Interviewer: The target is a PadR N-terminal domain-containing transcription regulator from Cytophagales.

Target sequence: MKKLKLGAFEELVLLTTGVLQDNAYGVTIKLELEEQLNKSISLGALYSALQRLEEKGWVNSRIGGITEKQGGRRKQYFDITKEGMSILDEVRAMRNSLFDRLPQAKINLIKP

Starting antibody Fv, numbered sequentially along each chain: VH: EVTLKESGPALVKPTQTLTLTCTFSGFSLSTNGKKVGWIRQPPGKALEWLANIWRNDEKLYNPSLKNRLTISKDTSKNQVVLTMTNMDPVDTATYYCARIVMGTASVWGQGTMVTVSS VL: DIQMTQSPSSLSASVGDRVTITCLASEDIDFRLAWYQQKPGKAPKLLIYAADDLESGVPSRFSGSGSGTDYTLTISSLQPEDFATYYCQQYNSFPYTFGGGTKVEIK

Predicted structure:
Amino acid sequence: MKKLKLGAFEELVLLTTGVLQDNAYGVTIKLELEEQLNKSISLGALYSALQRLEEKGWVNSRIGGITEKQGGRRKQYFDITKEGMSILDEVRAMRNSLFDRLPQAKINLIKP
Amino acid sequence: EVTLKESGPALVKPTQTLTLTCTFSGFSLSTNGKKVGWIRQPPGKALEWLANIWRNDEKLYNPSLKNRLTISKDTSKNQVVLTMTNMDPVDTATYYCARIVMGTASVWGQGTMVTVSS
Amino acid sequence: DIQMTQSPSSLSASVGDRVTITCLASEDIDFRLAWYQQKPGKAPKLLIYAADDLESGVPSRFSGSGSGTDYTLTISSLQPEDFATYYCQQYNSFPYTFGGGTKVEIK
Repeated sequence: MKKLKLGAFEELVLLTTGVLQDNAYGVTIKLELEEQLNKSISLGALYSALQRLEEKGWVNSRIGGITEKQGGRRKQYFDITKEGMSILDEVRAMRNSLFDRLPQAKINLIKP
Repeated sequence: EVTLKESGPALVKPTQTLTLTCTFSGFSLSTNGKKVGWIRQPPGKALEWLANIWRNDEKLYNPSLKNRLTISKDTSKNQVVLTMTNMDPVDTATYYCARIVMGTASVWGQGTMVTVSS
Repeated sequence: DIQMTQSPSSLSASVGDRVTITCLASEDIDFRLAWYQQKPGKAPKLLIYAADDLESGVPSRFSGSGSGTDYTLTISSLQPEDFATYYCQQYNSFPYTFGGGTKVEIK
């Protein structure tokens, strides 16, 4: 039994966290998402999504090293887990399975 | 259904070492994204965060408790152990273990009252 | 360490009243603010995380708001079972710190 409990925004946040690897924290995730979406993303929405993803076991938060140049505050980093990678792969496979069943003539009408 | 339960002595003499065990079920520290932490509350006072432990044995300790704390895990037993040295009457509190999500305590144990007195 | 200042320290209200509790952080905590409810003799219970998201199973009469340093918990229509002490907690930086609590008494 496989249920898709990954919301559209959560999927984008999860993907972005994975892309950034060991450099994923609030600001870097926000900036990368905004570049991809061409729109502003609130930090509040981002942290809400990250917390839900951690509750599901798809990201892990960790506290970074002590003493950064900007005031010595530790950054909270986020890492995609192997379970997070797995859910992304499942969602992609399901989406591709349905996409591949679309009539070819209708796909060609989407071309610019 | 995540549960946690604290166990350890109810009474400790000053200068002794306190050892508390958290036994939990419904999750495993071998699973990514899972963390356990310890929080205490002196009678009638605010809560104080003590320590966290992660799956990869990463640990954080409240710096105000200057090398008095040690946290460890036994993943096969679903247990986390907190050790606190040089106990003092001001350490009298209810001690809780909790499942931690992103710095919040999402599920708490019932707590265990530890009294430090002669 | 980030200091969390709650106000008021206690309040009395009637069933059906709107209750507001304020939490001030000593520095910007970027929405990483939680609210807990604690009844006498019981462990705290997480109500709200990320400033405004309700934990599963929490009644919708509870809501959170705020940004930066200023955060608020609201109970839109106080019920008898809401008699408790409420704590805010920041998780922007370790050590995570709690407010002093607000005791809500039902008249």

Designer: The structures here are computed rather than measured, so every effect on binding is a prediction.

Interviewer: The first mutant is VL Y49S. What does that tyrosine do?

Designer: This framework residue rests against target Gln51. With serine, predicted affinity decreases sharply, and no reliable binding pose emerges. Serine is probably too short to replace the ring's contact.

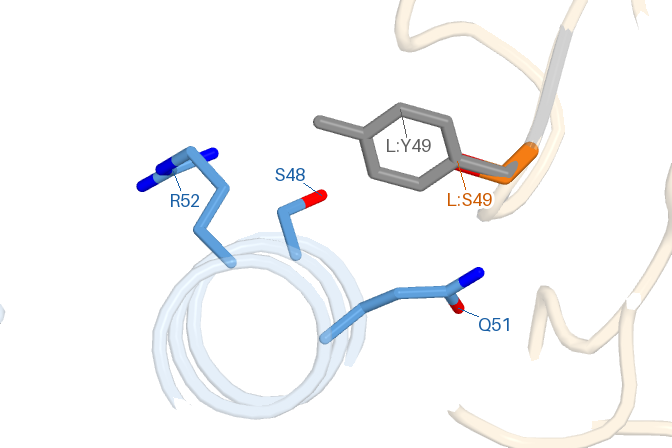
VL Y49S is overlaid on the incumbent's pose, with the old side chain gray, the new one orange, and target Ser48, Gln51 and Arg52 blue. The close-ups each come from a single predicted structure, whose polar contacts are dashed; a bond that most other predictions lack is treated as absent in the text.

Interviewer: What about VL D30W, in CDR-L1?

Designer: The aspartate only grazes target Leu43 and Tyr47. The mutant is a far poorer predicted binder and cannot be placed with confidence. The bulky indole may not fit there.

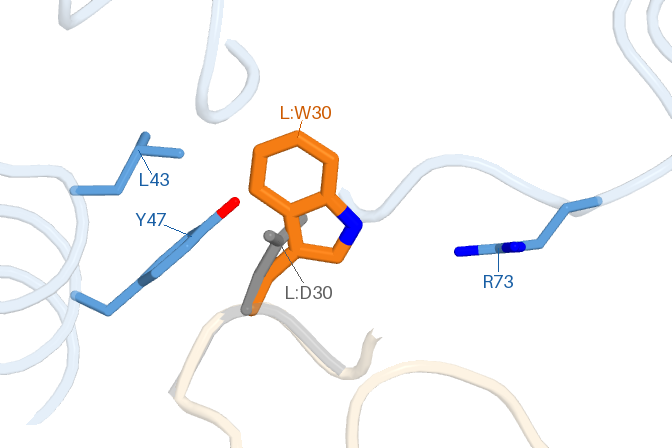
VL D30W is shown on the incumbent's pose beside target Leu43, Tyr47 and Arg73.

Interviewer: How does VH K35S fare?

Designer: This CDR-H1 lysine forms a salt bridge with target Glu54 and a hydrogen bond with target Ser61. The replacement is predicted to be harmful, leaving the pose uncertain. Serine presumably lacks the charge and reach those contacts need.

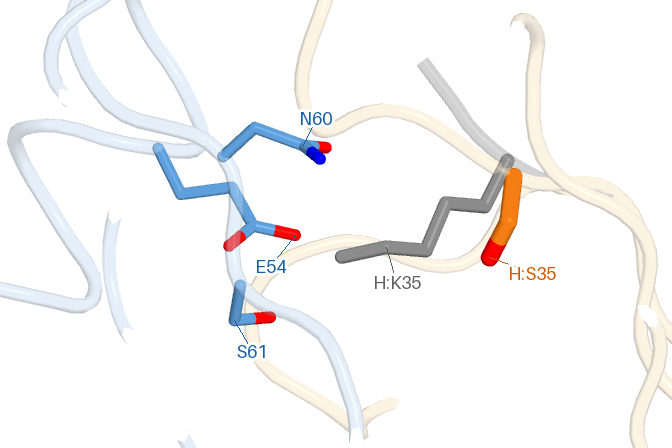
VH K35S is laid onto the incumbent's pose near target Glu54, Asn60 and Ser61.

Interviewer: And VH L60N, in CDR-H2?

Designer: The leucine lightly brushes target Ile63 and Arg74. Predicted affinity decreases, with no dependable pose to inspect. A polar amide may be a worse neighbour for the target's isoleucine.

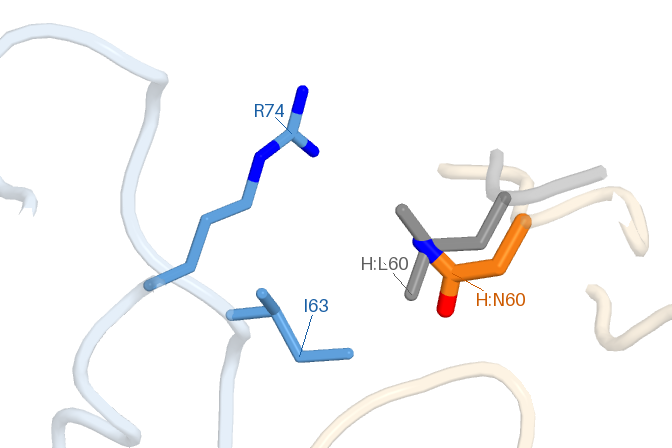
VH L60N appears with target Ile63 and Arg74.

Interviewer: What happens with VH K35Y?

Designer: Tyrosine replaces the lysine that bonds to target Glu54 and Ser61. This is a poorer predicted binder than the incumbent, and its contacts are unresolved. Since both a small and a large neutral residue fall short, the positive charge probably matters.

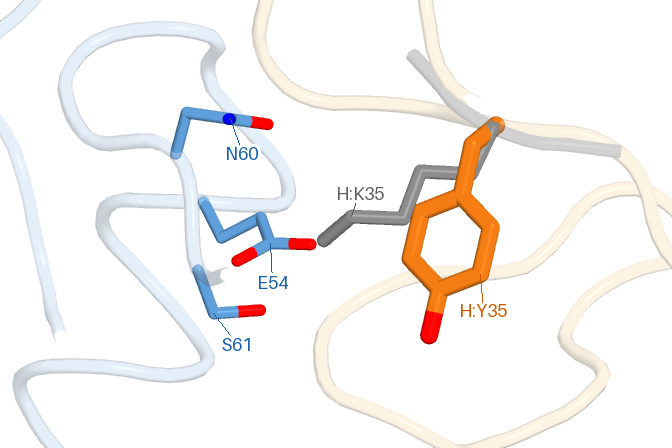
VH K35Y is shown on the incumbent's pose with target Glu54, Asn60 and Ser61.

Interviewer: What does VH R99P do in CDR-H3?

Designer: The arginine makes a salt bridge to target Glu55. Proline is predicted to be very harmful, and no convincing complex results. It removes the charge and may also distort the loop's backbone.

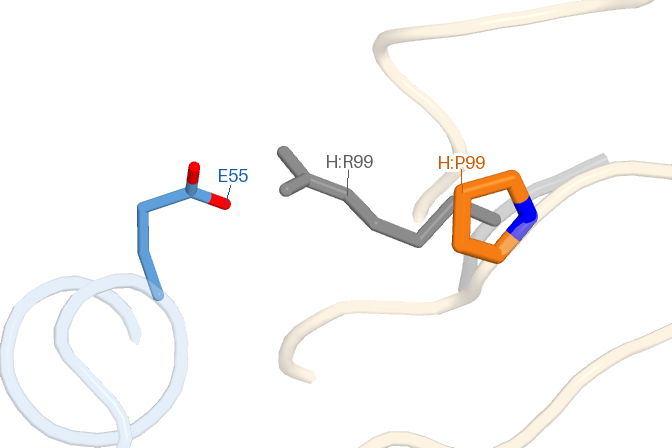
VH R99P is overlaid on the incumbent's pose beside target Glu55.

Interviewer: How about VL D30T?

Designer: This replaces the aspartate lying at the edge of target Leu43 and Tyr47. Predicted affinity decreases steeply, without a trustworthy pose. Threonine is small, so bulk cannot explain both losses at this position. The negative charge may matter, though the aspartate's faint contacts do not show why.

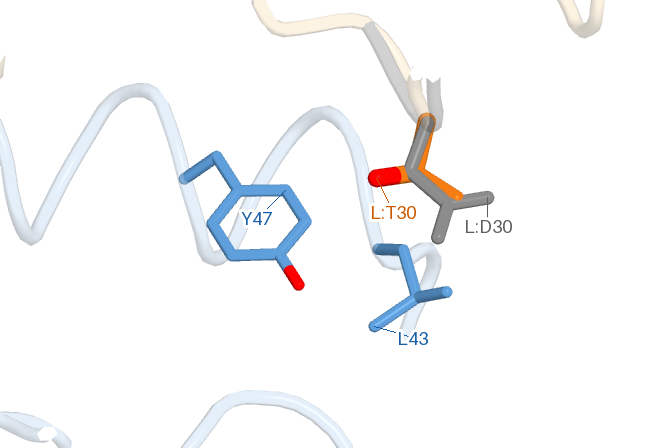
VL D30T is laid onto the incumbent's pose near target Leu43 and Tyr47.

Interviewer: What comes of VH N32G, in CDR-H1?

Designer: The asparagine sits against target Thr81 and hydrogen-bonds to target Glu83. The mutant is a better predicted binder and becomes the incumbent. Glycine only skims target Gly57, Thr81 and Glu83, so contacts do not explain the gain. Its backbone freedom might let the loop settle more comfortably.

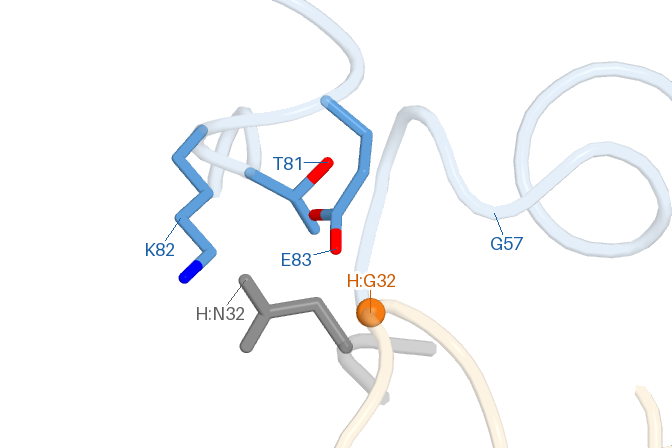
VH N32G appears with target Gly57, Thr81, Lys82 and Glu83.

Interviewer: With VH N32G carried forward, what does VH L60Y/V101Y do?

Designer: In the incumbent, VH Leu60 leans on target Ile63, and VH Val101 in CDR-H3 lies against target Gln51, Glu54 and Glu55. The pair is predicted to be very harmful, with no clear docking arrangement. Either ring could crowd the interface, but their effects cannot be separated.

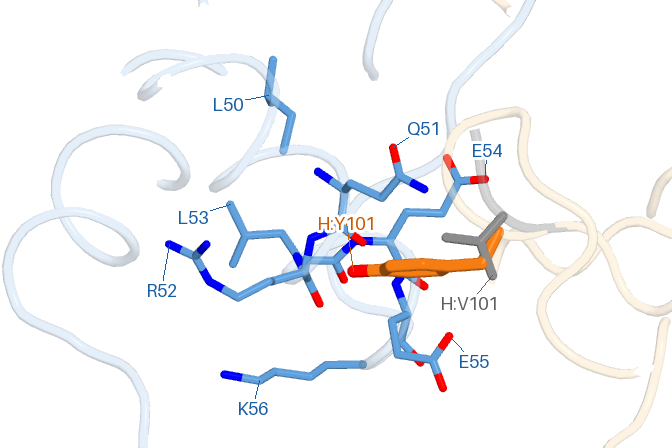
VH V101Y is shown on the incumbent's pose along target residues Leu50 through Lys56.

Interviewer: And VH M102Q, in CDR-H3?

Designer: The methionine nestles among target Tyr47, Leu50, Gln51, Gln76 and Phe78, while its backbone hydrogen-bonds to target Glu54 and Gln76. Glutamine makes a much poorer predicted binder, whose placement is uncertain. It has a similar length, so its polarity probably suits this largely hydrophobic patch badly.

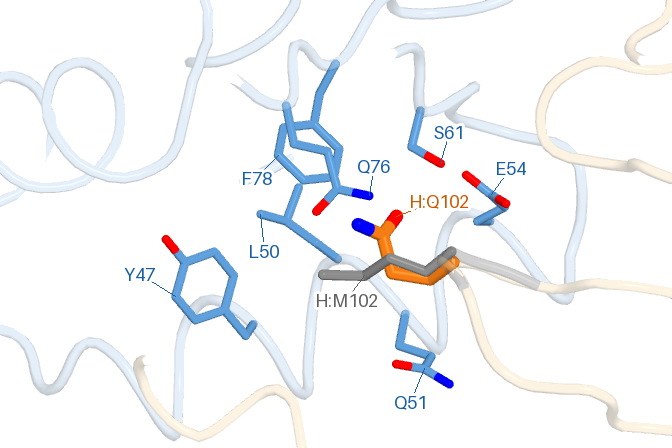
VH M102Q is overlaid on the incumbent's pose among target residues including Tyr47, Leu50 and Phe78.

Interviewer: What about VH M102S?

Designer: A small side chain replaces the same methionine in that patch. Predicted affinity decreases greatly, and the pose is again unreliable. Serine likely leaves the nonpolar surface uncovered, suggesting that the site needs both size and hydrophobicity.

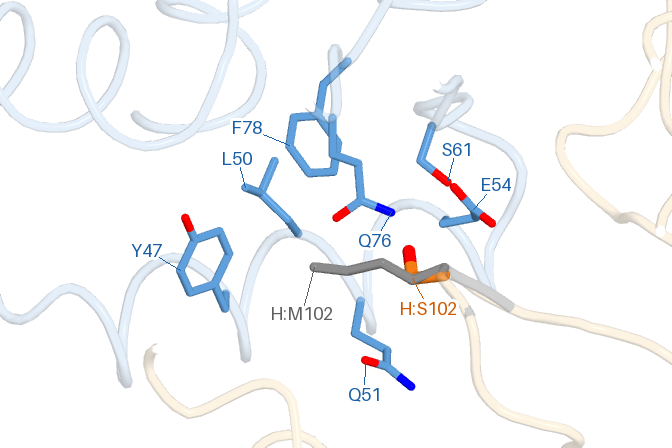
VH M102S is laid onto the incumbent's pose near target Tyr47, Leu50, Gln76 and Phe78.

Interviewer: How does VH R99K/V101H compare with the incumbent?

Designer: The arginine pairs with target Glu55, and the valine contacts the target helix at Gln51, Glu54 and Glu55. This mutant is a far poorer predicted binder, lacking a credible pose. Lysine keeps the charge but may miss arginine's geometry, or histidine may fit badly against the helix. Neither can be blamed alone.

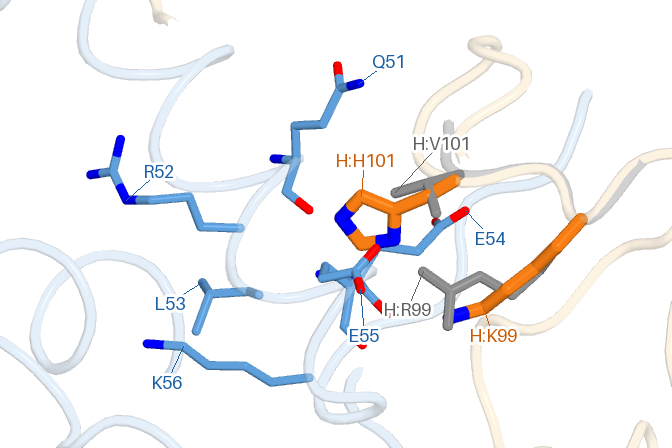
VH R99K/V101H is shown on the incumbent's pose beside target residues Gln51 through Lys56.

Interviewer: What is the effect of VH L60K?

Designer: The leucine makes a nonpolar contact with target Ile63. Lysine is predicted to be very harmful, and its contacts cannot be assigned confidently. Together with the asparagine result, this suggests a preference for a hydrophobic side chain.

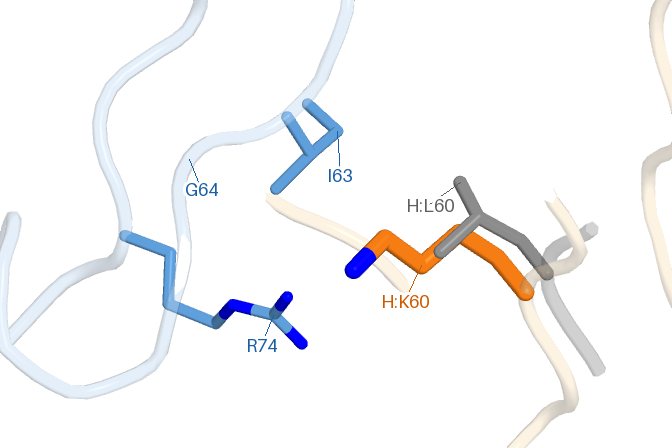
VH L60K appears with target Ile63, Gly64 and Arg74.

Interviewer: And VH E58L, in the same loop?

Designer: The glutamate has only marginal contact with target Arg62 and Ile63. Predicted affinity decreases sharply, with no well-defined pose. Longer-range attraction to the target's arginine may be lost, but the direct contacts do not account for so large a drop.

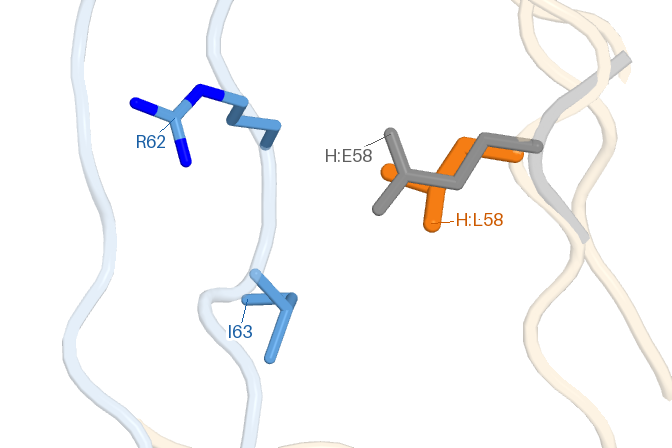
VH E58L is overlaid on the incumbent's pose near target Arg62 and Ile63.

Interviewer: What happens with VH T31V/VL F31V?

Designer: VH Thr31 in CDR-H1 just reaches target Glu83, and VL Phe31 in CDR-L1 covers target Leu43 and Gly44. The combination is predicted to be harmless but brings no clear gain, so the incumbent stays. The VH valine rests on target Glu83, the VL valine meets target Tyr47, and VH Lys35 gains a hydrogen bond to target Asn60. Gains and losses may roughly cancel.

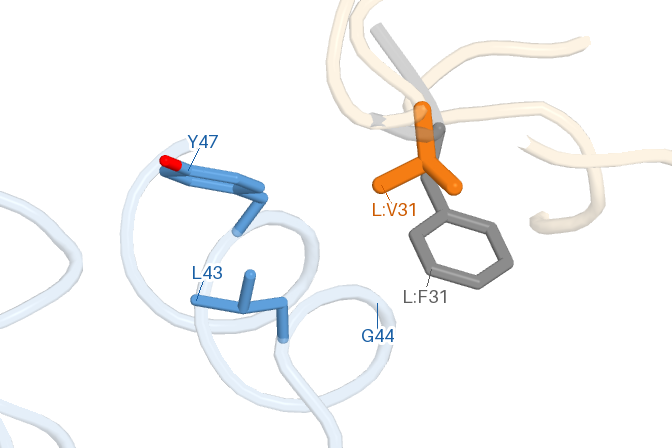
VL F31V is drawn with target Leu43, Gly44 and Tyr47.

Interviewer: How about VH R55Y/VL D30E?

Designer: VH Arg55 in CDR-H2 grazes target Thr81 and Glu83, as VL Asp30 does target Leu43 and Tyr47. Predicted affinity increases, and both replacements enter the incumbent. The tyrosine lies against target Asn60, while the glutamate contacts target Leu43 and hydrogen-bonds to target Tyr47. Elsewhere, VH Trp54 gains a hydrogen bond to target Asn60, and VH Met102 loses its backbone bond to target Gln76. Glutamate keeps the negative charge with more reach, which may help, but neither replacement can be credited separately.

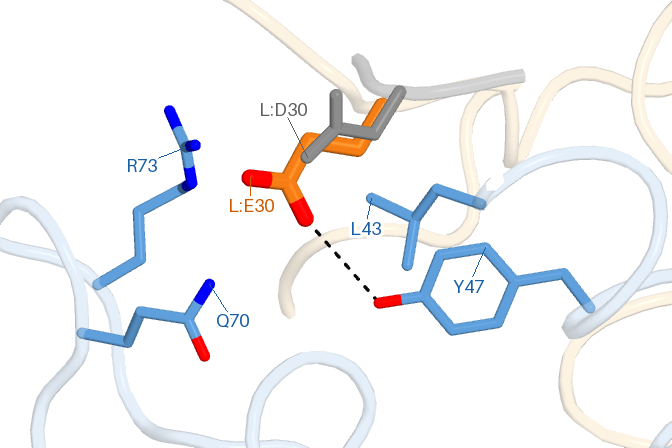
VL D30E appears with target Leu43, Tyr47, Gln70 and Arg73.

Interviewer: What does VH W54Q do on that background?

Designer: This CDR-H2 tryptophan hydrogen-bonds to target Asn60 and the backbone of target Ser61. The replacement is predicted to be helpful and is kept. Glutamine only brushes target Asn60, Ser61 and Arg62, but VH Lys35 gains a hydrogen bond to target Asn60, and VH Met102 recovers its backbone bond to target Gln76. Removing the large ring may let those residues seat better.

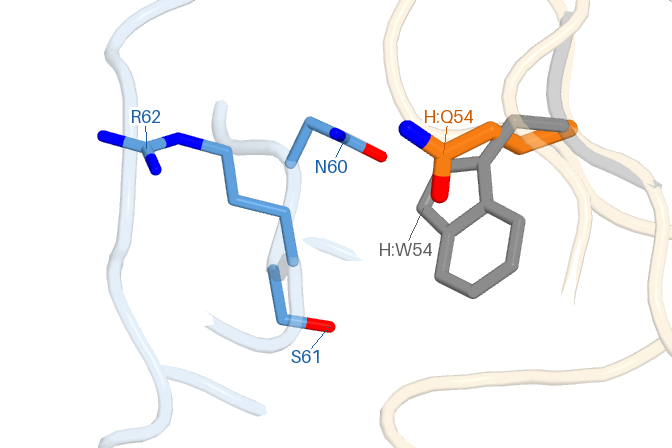
VH W54Q is drawn with target Asn60, Ser61 and Arg62.

Interviewer: Which design ranks highest overall?

Designer: The one carrying VH N32G/W54Q/R55Y and VL D30E. It is a far better predicted binder than the start, with a confidently modelled interface.

Its sequence: VH: EVTLKESGPALVKPTQTLTLTCTFSGFSLSTGGKKVGWIRQPPGKALEWLANIQYNDEKLYNPSLKNRLTISKDTSKNQVVLTMTNMDPVDTATYYCARIVMGTASVWGQGTMVTVSS VL: DIQMTQSPSSLSASVGDRVTITCLASEDIEFRLAWYQQKPGKAPKLLIYAADDLESGVPSRFSGSGSGTDYTLTISSLQPEDFATYYCQQYNSFPYTFGGGTKVEIK

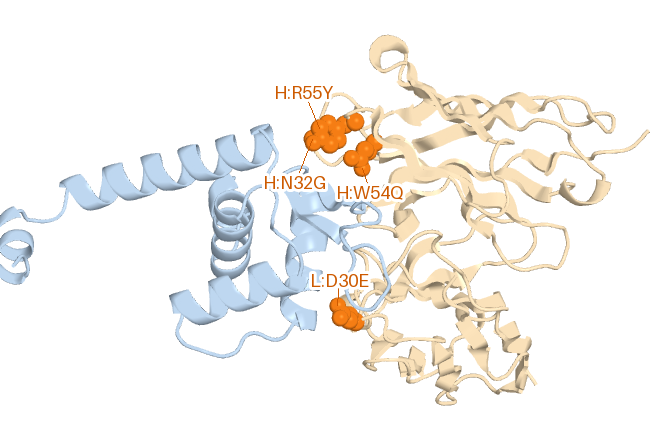
The whole final complex shows the target in pale blue and the binder in pale orange, with side chains that differ from the start as orange spheres.

Interviewer: What does this target want from a binder?

Designer: The predictions favor a long hydrophobic side chain, VH Met102, against target Tyr47, Leu50 and Phe78, with positive VH Lys35 and Arg99 facing the target helix's Glu54 and Glu55. They also favor aromatic VL Tyr49 on target Gln51 and aliphatic VH Leu60 on target Ile63. Compact VH Val101 seems worth keeping, though it changes only in paired replacements.

Around that core, they favor acidic residues at VL position 30 and VH position 58, glycine at VH position 32, and glutamine over tryptophan at VH position 54. They argue against removing the two VH salt bridges, putting polar residues on the hydrophobic contacts, or assuming that a residue with little direct contact is free to change.